# Mutational analysis of a nanobody designed against an HxlR-type helix-turn-helix protein

The target was an HTH hxlR-type domain-containing protein from Actinomycetes, with the sequence: MAGACPSRAVLEHVTSKWGSLTLTALSSEPARFGELRRTIGGISEKMLSQTLKSLESDGLVDRRVQSTTPLHVDYALTPSGQTVAQAVRTLVLAVYDVMPEVLKVADSA

The starting binder was a 125-residue nanobody (VHH): QVQLVESGGGSVQAGGSLRLSCAASGQILPNYAFGWFRQAPGKEREGVAALFPREGKTYYADSVKGRFTVSLDNAKNTVYLQMNSLKPEDTALYYCAANLNLAFLFASGGDNIYWGQGTQVTVSA

This is the structural model for those sequences.
């Protein structure tokens, strides 16, 4: 991949610790900011805000104003976001599938 | 927020069996994965088994493969660890864990994992 390639930046966002967890949390249902913080656990307000902005900028997450009186904002995956979230989960499981062999190689080095 | 309560630990002789239970409550999302970990005295906590209910997949550490079975009763929101052919080296404090993505199963604590209090398993020779 080229160094400044847009697809590389998106790949980095979705495979990061917080990016992957945010996509996973939203893959079952939309959530408000505070719900996401509690669901993910251990994420700072600043980090979650930055993560959501990155994913929104990537077109993977929508910030939705559901009402303005009172203000109600939630976050949801776009169709592209759902596709990527599923791929991330598949990648996690693939890593689990190969870990026994990875550990054998590490031990024999 | 997720709460996990383990039970079923105890003392047993080598070759015996135990079944651990982990009752889960709170905000349990469909994409949560569950795992069992253990920590022997003076050792680091290690992953024992993981269950991905959505995909119906289970994973085991090599040291327990073939002897331990993890399962889920959705109606009771309870994860089980059936431990057969127990050995003295299985002696440890066993923890149930839940996470939206257990990609960090082998990471040390503080990695967005909800933990139970632990239940002691002691296997005598």
């Amino acid at each position: 991949m080229a160094g400044a390639c847009p697809s590389r930046a998106v790949l980095e966002h979705v495979t990061s610790k917080w990016g992957s967890l945010t996509l996973t949390a939203l893959s079952s249902e939309p959530a408000r900011f505070g719900e996401l913080r509690r669901t993910i656990g251990g994420i700072s307000e600043k980090m979650l805000s930055q993560t959501l902005k990155s994913l929104e900028s990537d077109g993977l997450v929508d910030r939705r104003v559901q009402s303005t009186t009172p203000l109600h904002v939630d976050y949801a995956l776009t169709p592209s976001g759902q596709t990527v979230a599923q791929a991330v989960r598949t990648l996690v499981l693939a890593v689990y599938d190969v870990m026994p062999e990875v550990l054998k190689v590490a031990d024999s080095a | 927020q997720v709460q996990l309560v383990e039970s079923g630990g105890g003392s047993v002789q080598a070759g015996g069996s135990l079944r651990l239970s982990c009752a889960a409550s709170g905000q349990i999302l469909p994409n949560y994965a569950f795992g069992w970990f253990r920590q022997a005295p003076g050792k680091e906590r290690e992953g024992v088994a993981a269950l991905f209910p959505r995909e119906g997949k289970t994973y085991y550490a090599d040291s327990v493969k073939g002897r331990f079975t993890v399962s889920l009763d959705n109606a009771k929101n309870t994860v089980y660890l059936q431990m057969n052919s127990l050995k003295p080296e299985d002696t440890a404090l066993y923890y149930c864990a839940a996470n939206l993505n257990l990609a960090f199963l082998f990471a040390s604590g503080g990695d967005n994992i909800y933990w139970g209090q632990g239940t002691q398993v002691t296997v005598s020779a």

The site was largely helical, with one side running from target Lys17 through Thr24 and Ser28 to Thr39 and Gly41, and the other from Arg89 through Leu93 and Tyr96 to Lys104. In the starting design, CDR1 reached both sides, CDR2 faced the second, and CDR3 bridged them.

All structures and effects described here were predicted by computation and judged at the interface, not measured. Residues are numbered sequentially along each chain rather than by an antibody scheme. Mutations always refer to the binder, and each trial was compared with the baseline, the best design up to that point.

## 1. F52V/A103S

F52V/A103S was predicted to impair binding. In CDR2, Phe52 had rested against target Leu93 and Tyr96, while Ala103 of CDR3 only grazed Tyr96. The variant could not be placed reliably, so its contacts are unknown. The smaller valine may have left this hydrophobic patch poorly covered, although the two mutations were not separated.

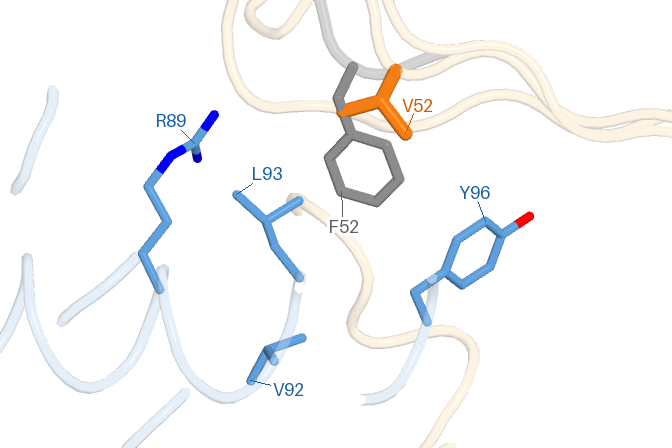
F52V beside target Arg89, Val92, Leu93 and Tyr96, with the old side chain gray, the new one orange and target residues blue. These views use one predicted model apiece and draw its polar contacts as dashes; some don't hold up in repeat predictions, and the text doesn't count them.

## 2. F104W/F106Y

F104W/F106Y scored about level with the baseline. Binder Phe104 had made no persistent contact, and tryptophan there only brushed target Tyr96. Tyr106 lay against target Tyr96 and Met99 just as phenylalanine had, so the added hydroxyl apparently contributed little. Neither mutation was retained.

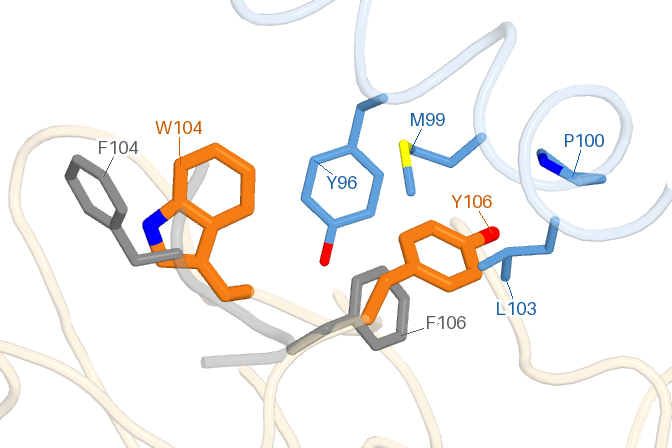
F106Y and F104W near target Tyr96, Met99, Pro100 and Leu103, with the old binder superposed on the new pose.

## 3. Y59L/L100A/L102R

Y59L/L100A/L102R scored below the baseline. Binder Tyr59 had hydrogen-bonded to target Asp97 and the Leu93 backbone, Leu100 had contacted target Ala25 and Thr39, and the Leu102 backbone had bonded to target Tyr96. No dependable pose emerged. Losing a hydroxyl, trimming a hydrophobic contact and placing a charge near nonpolar residues could each have been costly.

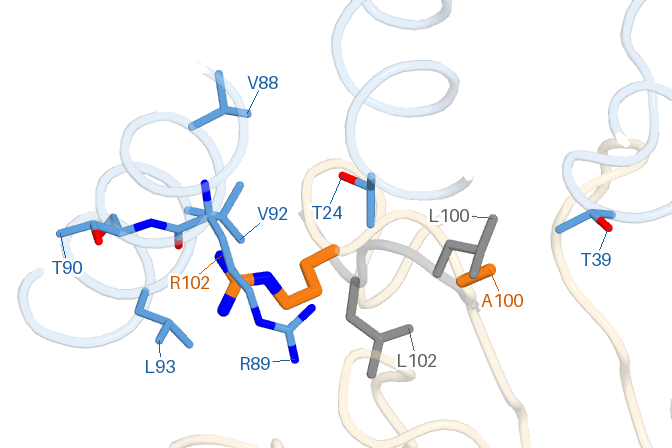
L102R and L100A superposed on the earlier pose, near target Thr24, Thr39, Arg89, Val92 and Leu93.

## 4. A103Y/D111Y/N112Y

Introducing tyrosines through A103Y/D111Y/N112Y was predicted to impair binding. Binder Ala103 had lightly touched target Tyr96, Asp111 had lacked a regular partner, and Asn112 had skimmed the surface around target Trp18 and Gly41. The variant's placement was uncertain, perhaps because these CDR3 positions had too little room for aromatic rings.

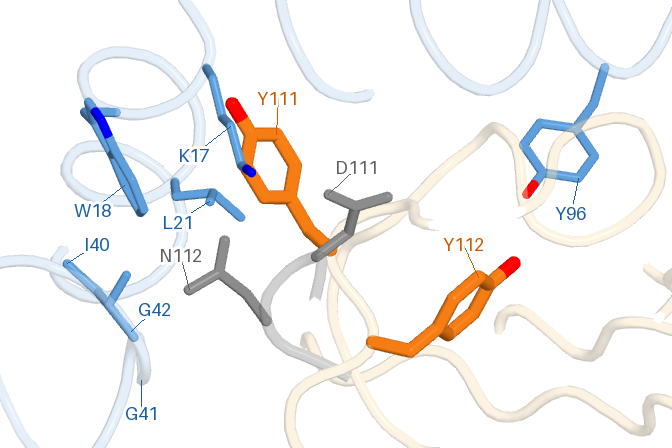
N112Y and D111Y superposed on the earlier pose, near target Lys17, Trp18, Leu21 and Gly41.

## 5. F52E/N99S

With F52E/N99S, the design scored below the baseline. Binder Asn99 had no consistent target contact, whereas Phe52 had covered target Leu93 and Tyr96. A carboxylate is costly to bury against such a surface, making Glu52 the likelier cause, but no reliable complex was available to confirm this.

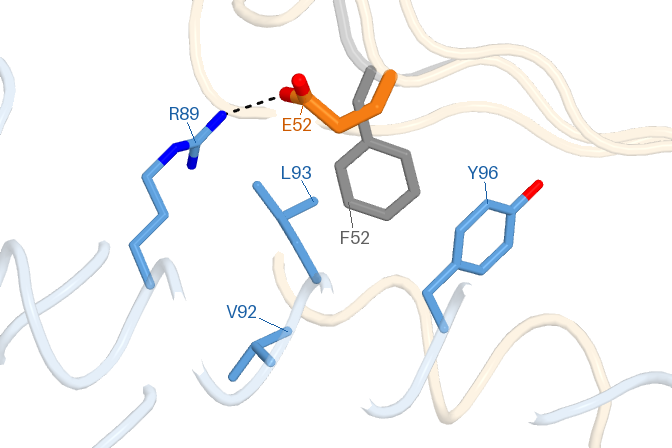
F52E beside target Arg89, Val92, Leu93 and Tyr96.

## 6. L29S/A33I/E55D

L29S/A33I/E55D was predicted to improve binding and became the baseline. In CDR1, Ser29 kept only a faint version of leucine's contact with target Thr39, and Ile33, like alanine, found no steady partner. Asp55 preserved the salt bridge to target Arg89 and the contact with Leu93.

The gains appeared elsewhere: binder Gln27 hydrogen-bonded to target Thr39, Asn31 bonded to target Ser28, and Leu100 reached target Ile40. CDR1 may have settled more favorably, though no single mutation can be credited.

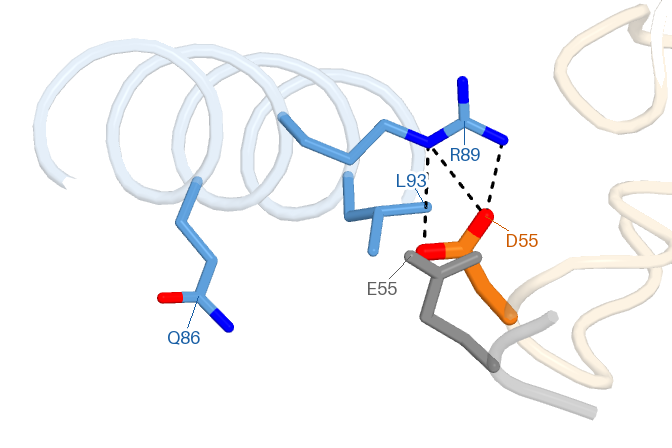
E55D beside target Gln86, Arg89 and Leu93.

## 7. Y59K/L100I

Y59K/L100I scored far below the baseline, and its binding mode was unresolved. Lysine might have paired with target Asp97, but it lacked the ring that binder Tyr59 had laid against target Tyr96. Binder Leu100 had nestled among target Leu21, Ala25, Thr39 and Ile40, where isoleucine's branch near the backbone may have fitted poorly.

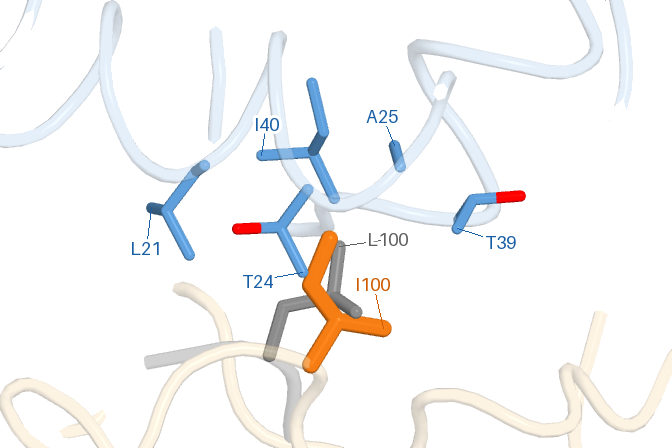
L100I among target Leu21, Thr24, Ala25, Thr39 and Ile40.

## 8. N31Q/Y32S

The CDR1 pair N31Q/Y32S was predicted to impair binding severely. Binder Asn31 had hydrogen-bonded to target Ser27, Ser28 and the Thr24 backbone, and through its own backbone to Arg89. Tyr32 had leaned on target Thr39 and bonded to its backbone. No trustworthy pose remained, plausibly because glutamine was too long for this network and serine too short to replace tyrosine.

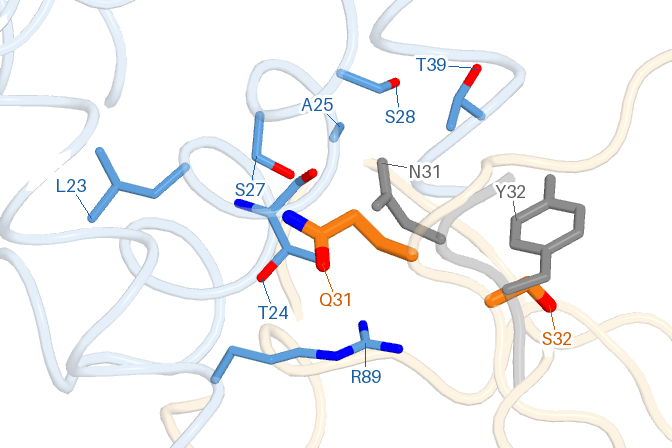
N31Q and Y32S superposed on the earlier pose, near target Thr24, Ser27, Ser28, Thr39 and Arg89.

## 9. S29T/D111R

S29T/D111R fell far below the baseline. Binder Ser29 had only grazed target Thr39, but Asp111 by now formed a salt bridge with target Lys17. Reversing that charge would turn attraction into repulsion, a reasonable explanation that the variant's uncertain placement left unverified.

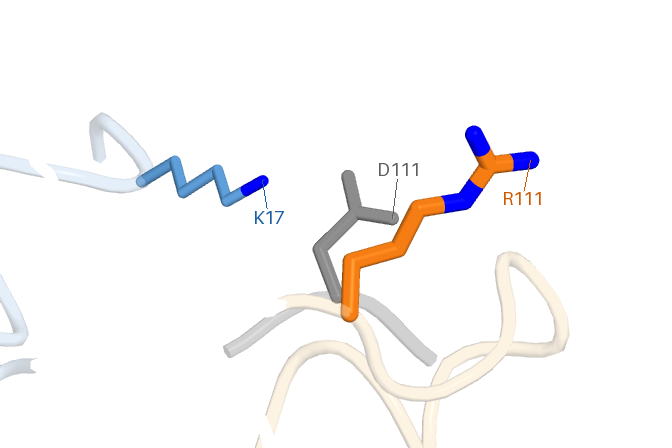
D111R superposed on the earlier pose, beside target Lys17.

## 10. F106S/D111S/N112Q

Predicted binding was greatly impaired by F106S/D111S/N112Q. Binder Phe106 had contacted target Tyr96 and Leu103, Asp111 had paired with target Lys17, and Asn112 had fitted against target Trp18 and Gly41. The variant was not docked convincingly. With hydrophobic surface and a charge removed together, the loss could not be assigned to one position.

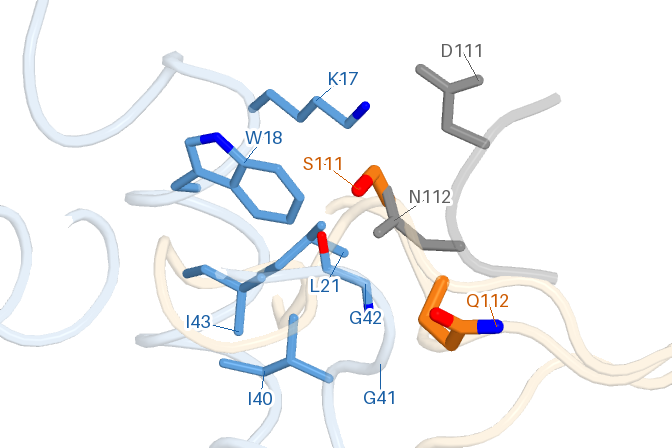
N112Q and D111S superposed on the earlier pose, near target Lys17, Trp18, Leu21 and Gly41.

## 11. D55E/L105F

D55E/L105F scored above the baseline and replaced it. The restored Glu55 kept the salt bridge to target Arg89, and its longer chain also lay along that arginine. Binder Leu105 had contacted target Tyr96, with a backbone hydrogen bond. Phe105 lacked that bond but extended over target Met99 and Leu103.

The broader hydrophobic coverage may have outweighed the contacts lost elsewhere, between binder Phe106 and target Tyr96 and between binder Asn112 and target Gly41.

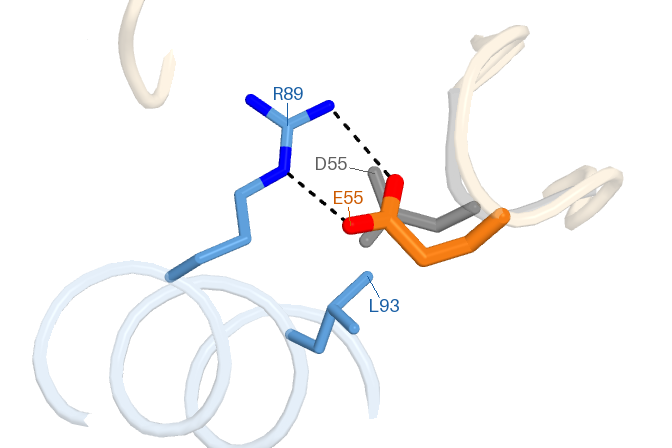
D55E beside target Arg89 and Leu93.

## 12. F52L/Y114V

F52L/Y114V was predicted to impair binding substantially. Binder Phe52 had spanned target Arg89, Val92, Leu93 and Tyr96, whereas leucine held only Leu93. Val114 lost the hydrogen bond that tyrosine had made to the target Arg38 backbone.

The pose shifted, and binder Gln27 lost its bonds to target Glu35, Arg38 and Thr39. New bonds from Ser29 and Asn31 to the target backbone at Ser28 and Ser27 apparently did not compensate.

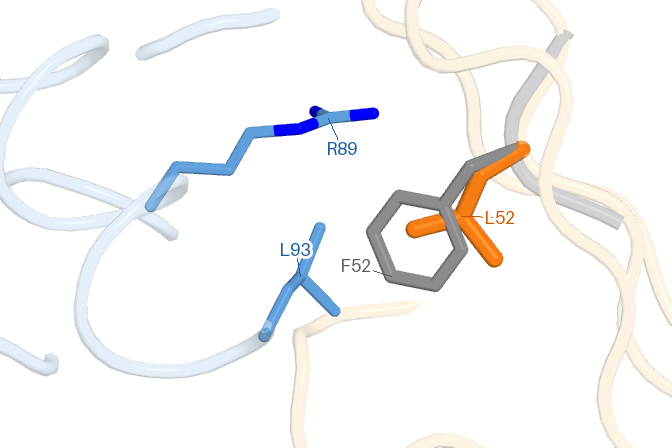
F52L beside target Arg89 and Leu93, with the old binder superposed on the new pose.

## 13. F52N/R54A

The CDR2 pair F52N/R54A scored far below the baseline and gave no credible pose. Asparagine put a polar amide where Phe52 had met a largely nonpolar patch. Removing binder Arg54 should have relieved repulsion from target Arg89, but it also sacrificed hydrogen bonds to target Ser27 and Gln86.

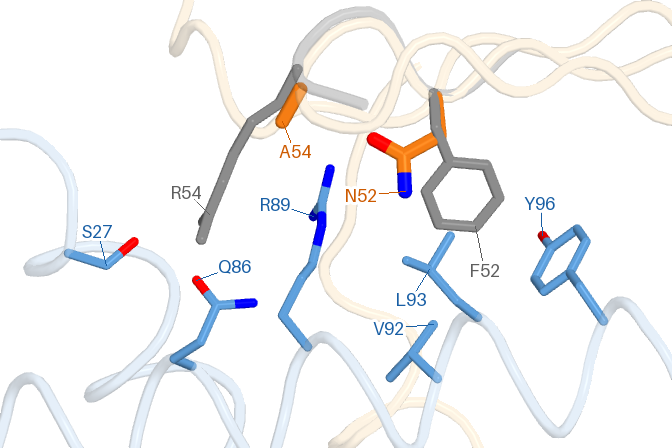
F52N and R54A superposed on the earlier pose, near target Ser27, Gln86, Arg89, Leu93 and Tyr96.

## 14. F52V/A103S

Repeated on the current baseline, F52V/A103S was predicted to impair binding greatly. Val52 retained only target Leu93 from the phenylalanine's patch, and Ser103 merely brushed target Tyr96, to which the Ala103 backbone had by then been hydrogen-bonded. As in trial 12, the binder moved and its Gln27 bonds were lost, suggesting that changes on one side of the site could unseat the other.

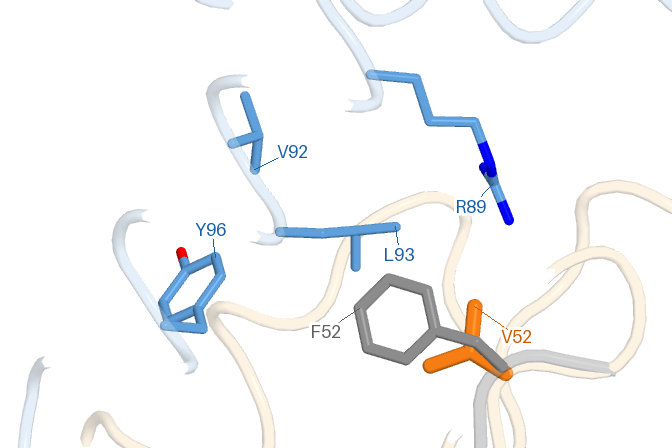
F52V beside target Arg89, Val92, Leu93 and Tyr96.

## 15. N101G/A103S/F106L

N101G/A103S/F106L was predicted to improve binding and was carried forward. Binder Asn101 had only skimmed target Leu21 and Val92, whereas Gly101 formed a backbone hydrogen bond to target Tyr96. Ser103 again gave up alanine's bond to that tyrosine, and position 106 had no lasting contact before or after. Binder Asn112 took over from Leu100 against target Leu21.

Glycine's flexibility may have let CDR3 fit differently around target Tyr96, although its effect was not isolated.

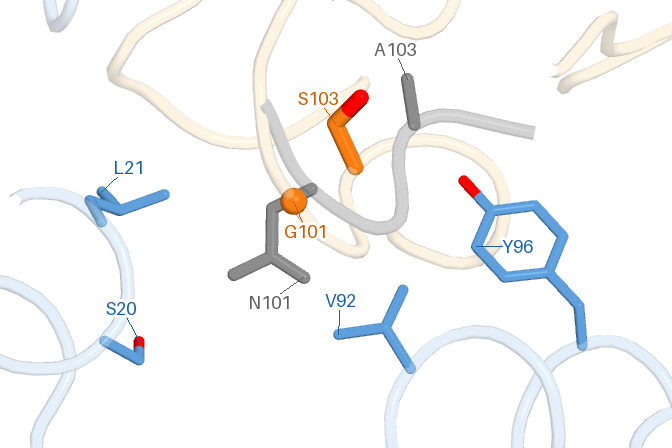
N101G and A103S near target Ser20, Leu21, Val92 and Tyr96.

## 16. F52G/S103W

F52G/S103W scored far below the baseline, with no reliable binding mode. Glycine removed the entire side chain that had covered target Leu93 and its neighbors. Tryptophan added considerable bulk where binder Ser103 had sat lightly against target Tyr96. A cavity, crowding or both could have been responsible.

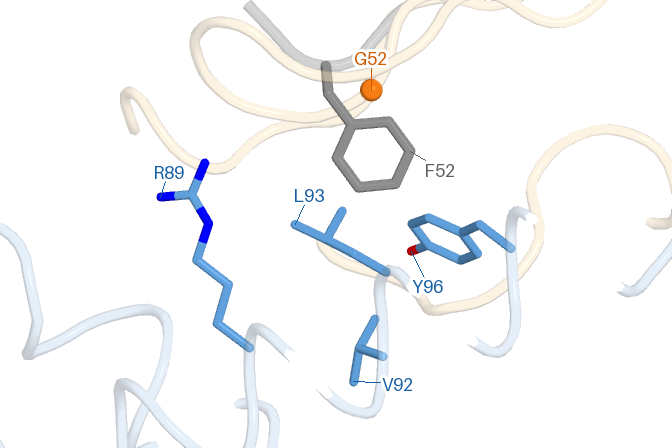
F52G beside target Arg89, Val92, Leu93 and Tyr96.

## 17. F52V/I113A

F52V/I113A scored above the baseline and succeeded it. Val52 again contacted only target Leu93, but binder Ile33 now lay against target Arg89, and Phe105 reached target Pro100. Ala113 settled against target Gly41, where isoleucine had made no steady contact, while binder Asn112 left target Trp18 and Leu21.

This variant differed from that of trial 14 only by N101G, F106L and I113A. The outcome with valine therefore depended on CDR3, perhaps because the remodelled loop allowed a closer approach. Valine itself was not shown to be better than phenylalanine.

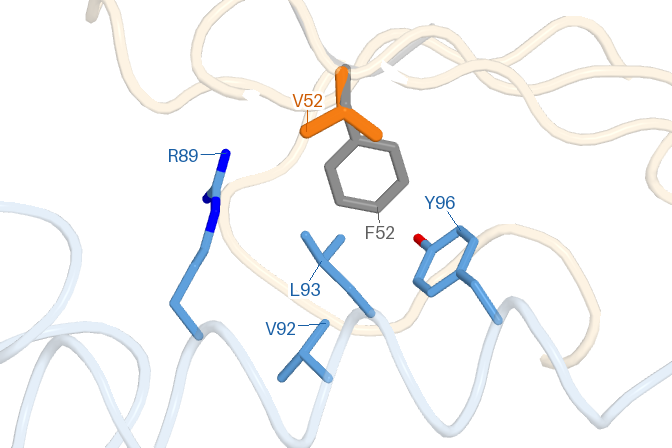
F52V beside target Arg89, Val92, Leu93 and Tyr96.

## 18. S29R/A50I/E55I

S29R/A50I/E55I was predicted to impair binding severely, and the complex could not be modelled with confidence. Isoleucine could not reproduce the salt bridge from binder Glu55 to target Arg89. Ser29 and Ala50 had made only glancing contact with target Thr39 and Tyr96, respectively, and their larger replacements may have added strain.

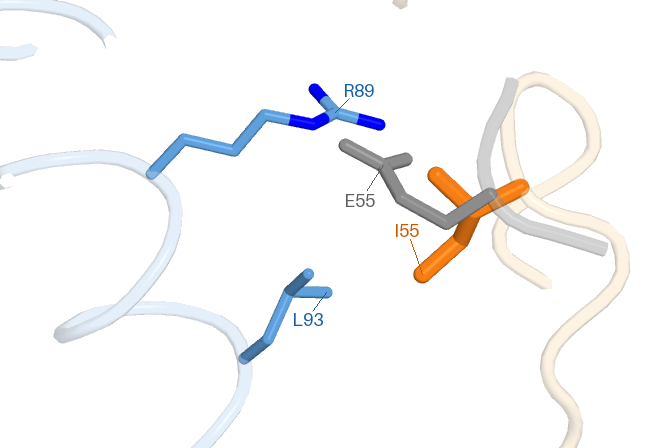
E55I beside target Arg89 and Leu93.

## 19. N31L/E55Y/A113K

N31L/E55Y/A113K scored far below the baseline and lacked a dependable pose. Leucine could not make the side-chain hydrogen bonds of binder Asn31 to target Thr24 and Ser28, and Tyr55 offered no charge for target Arg89. Lysine was also much larger than the alanine that had fitted against target Gly41. Any of these could have contributed.

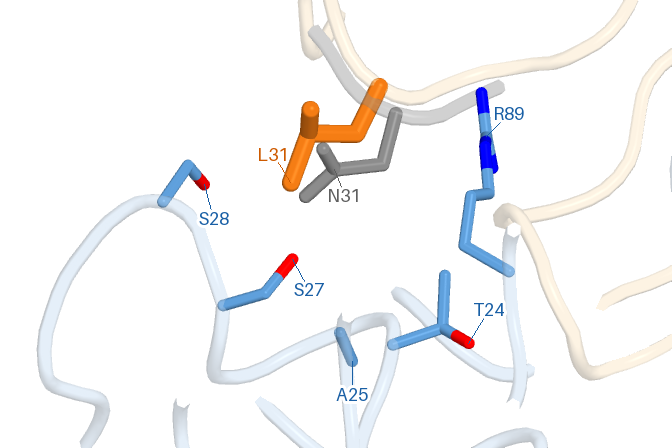
N31L superposed on the earlier pose, near target Thr24, Ala25, Ser27, Ser28 and Arg89.

## The resulting design and the preferences of the site

The best design came from trial 17 and carried L29S/A33I/F52V/N101G/A103S/L105F/F106L/I113A. It scored far above the starting nanobody, with a confidently predicted interface.

Its sequence was: QVQLVESGGGSVQAGGSLRLSCAASGQISPNYIFGWFRQAPGKEREGVAALVPREGKTYYADSVKGRFTVSLDNAKNTVYLQMNSLKPEDTALYYCAANLGLSFFLASGGDNAYWGQGTQVTVSA

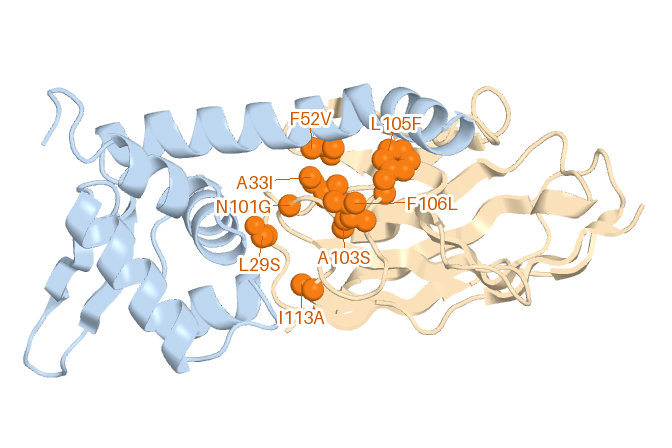
The final complex, with the target pale blue, the binder pale orange and side chains that differ from the start as orange spheres.

The predictions favored a binder that enclosed target Tyr96. In the final model, the backbones of binder Gly101, Ser103 and Phe104 hydrogen-bonded to it, while Ile33, Tyr59, Leu102 and Phe104 lay against it. Hydrophobic side chains suited the nearby surface: Phe105 at target Met99 and Pro100, and phenylalanine at position 52 over target Leu93, or valine given a compatible CDR3.

Across the site, the favored arrangement placed binder Leu100 against target Ala25, Thr39 and Ile40, and a small residue at 113 against target Gly41. Binder Gln27, Asn31, Tyr32, Arg54 and Tyr114 supplied hydrogen bonds along the target stretch from Thr24 to Thr39, and Tyr59 bonded to target Asp97. Acidic residues complemented the target's positive charges, with Glu55 (or aspartate) at Arg89, Asp111 at Lys17 and framework Asp62 at Lys104.

Because mutations were always tested in groups, the individual cautions remain inferences. The predictions disfavored designs with a polar residue or glycine at binder position 52, a large aromatic residue at 103, no acidic residue at 55 or 111, or replacements for Asn31, Tyr59 or Leu100.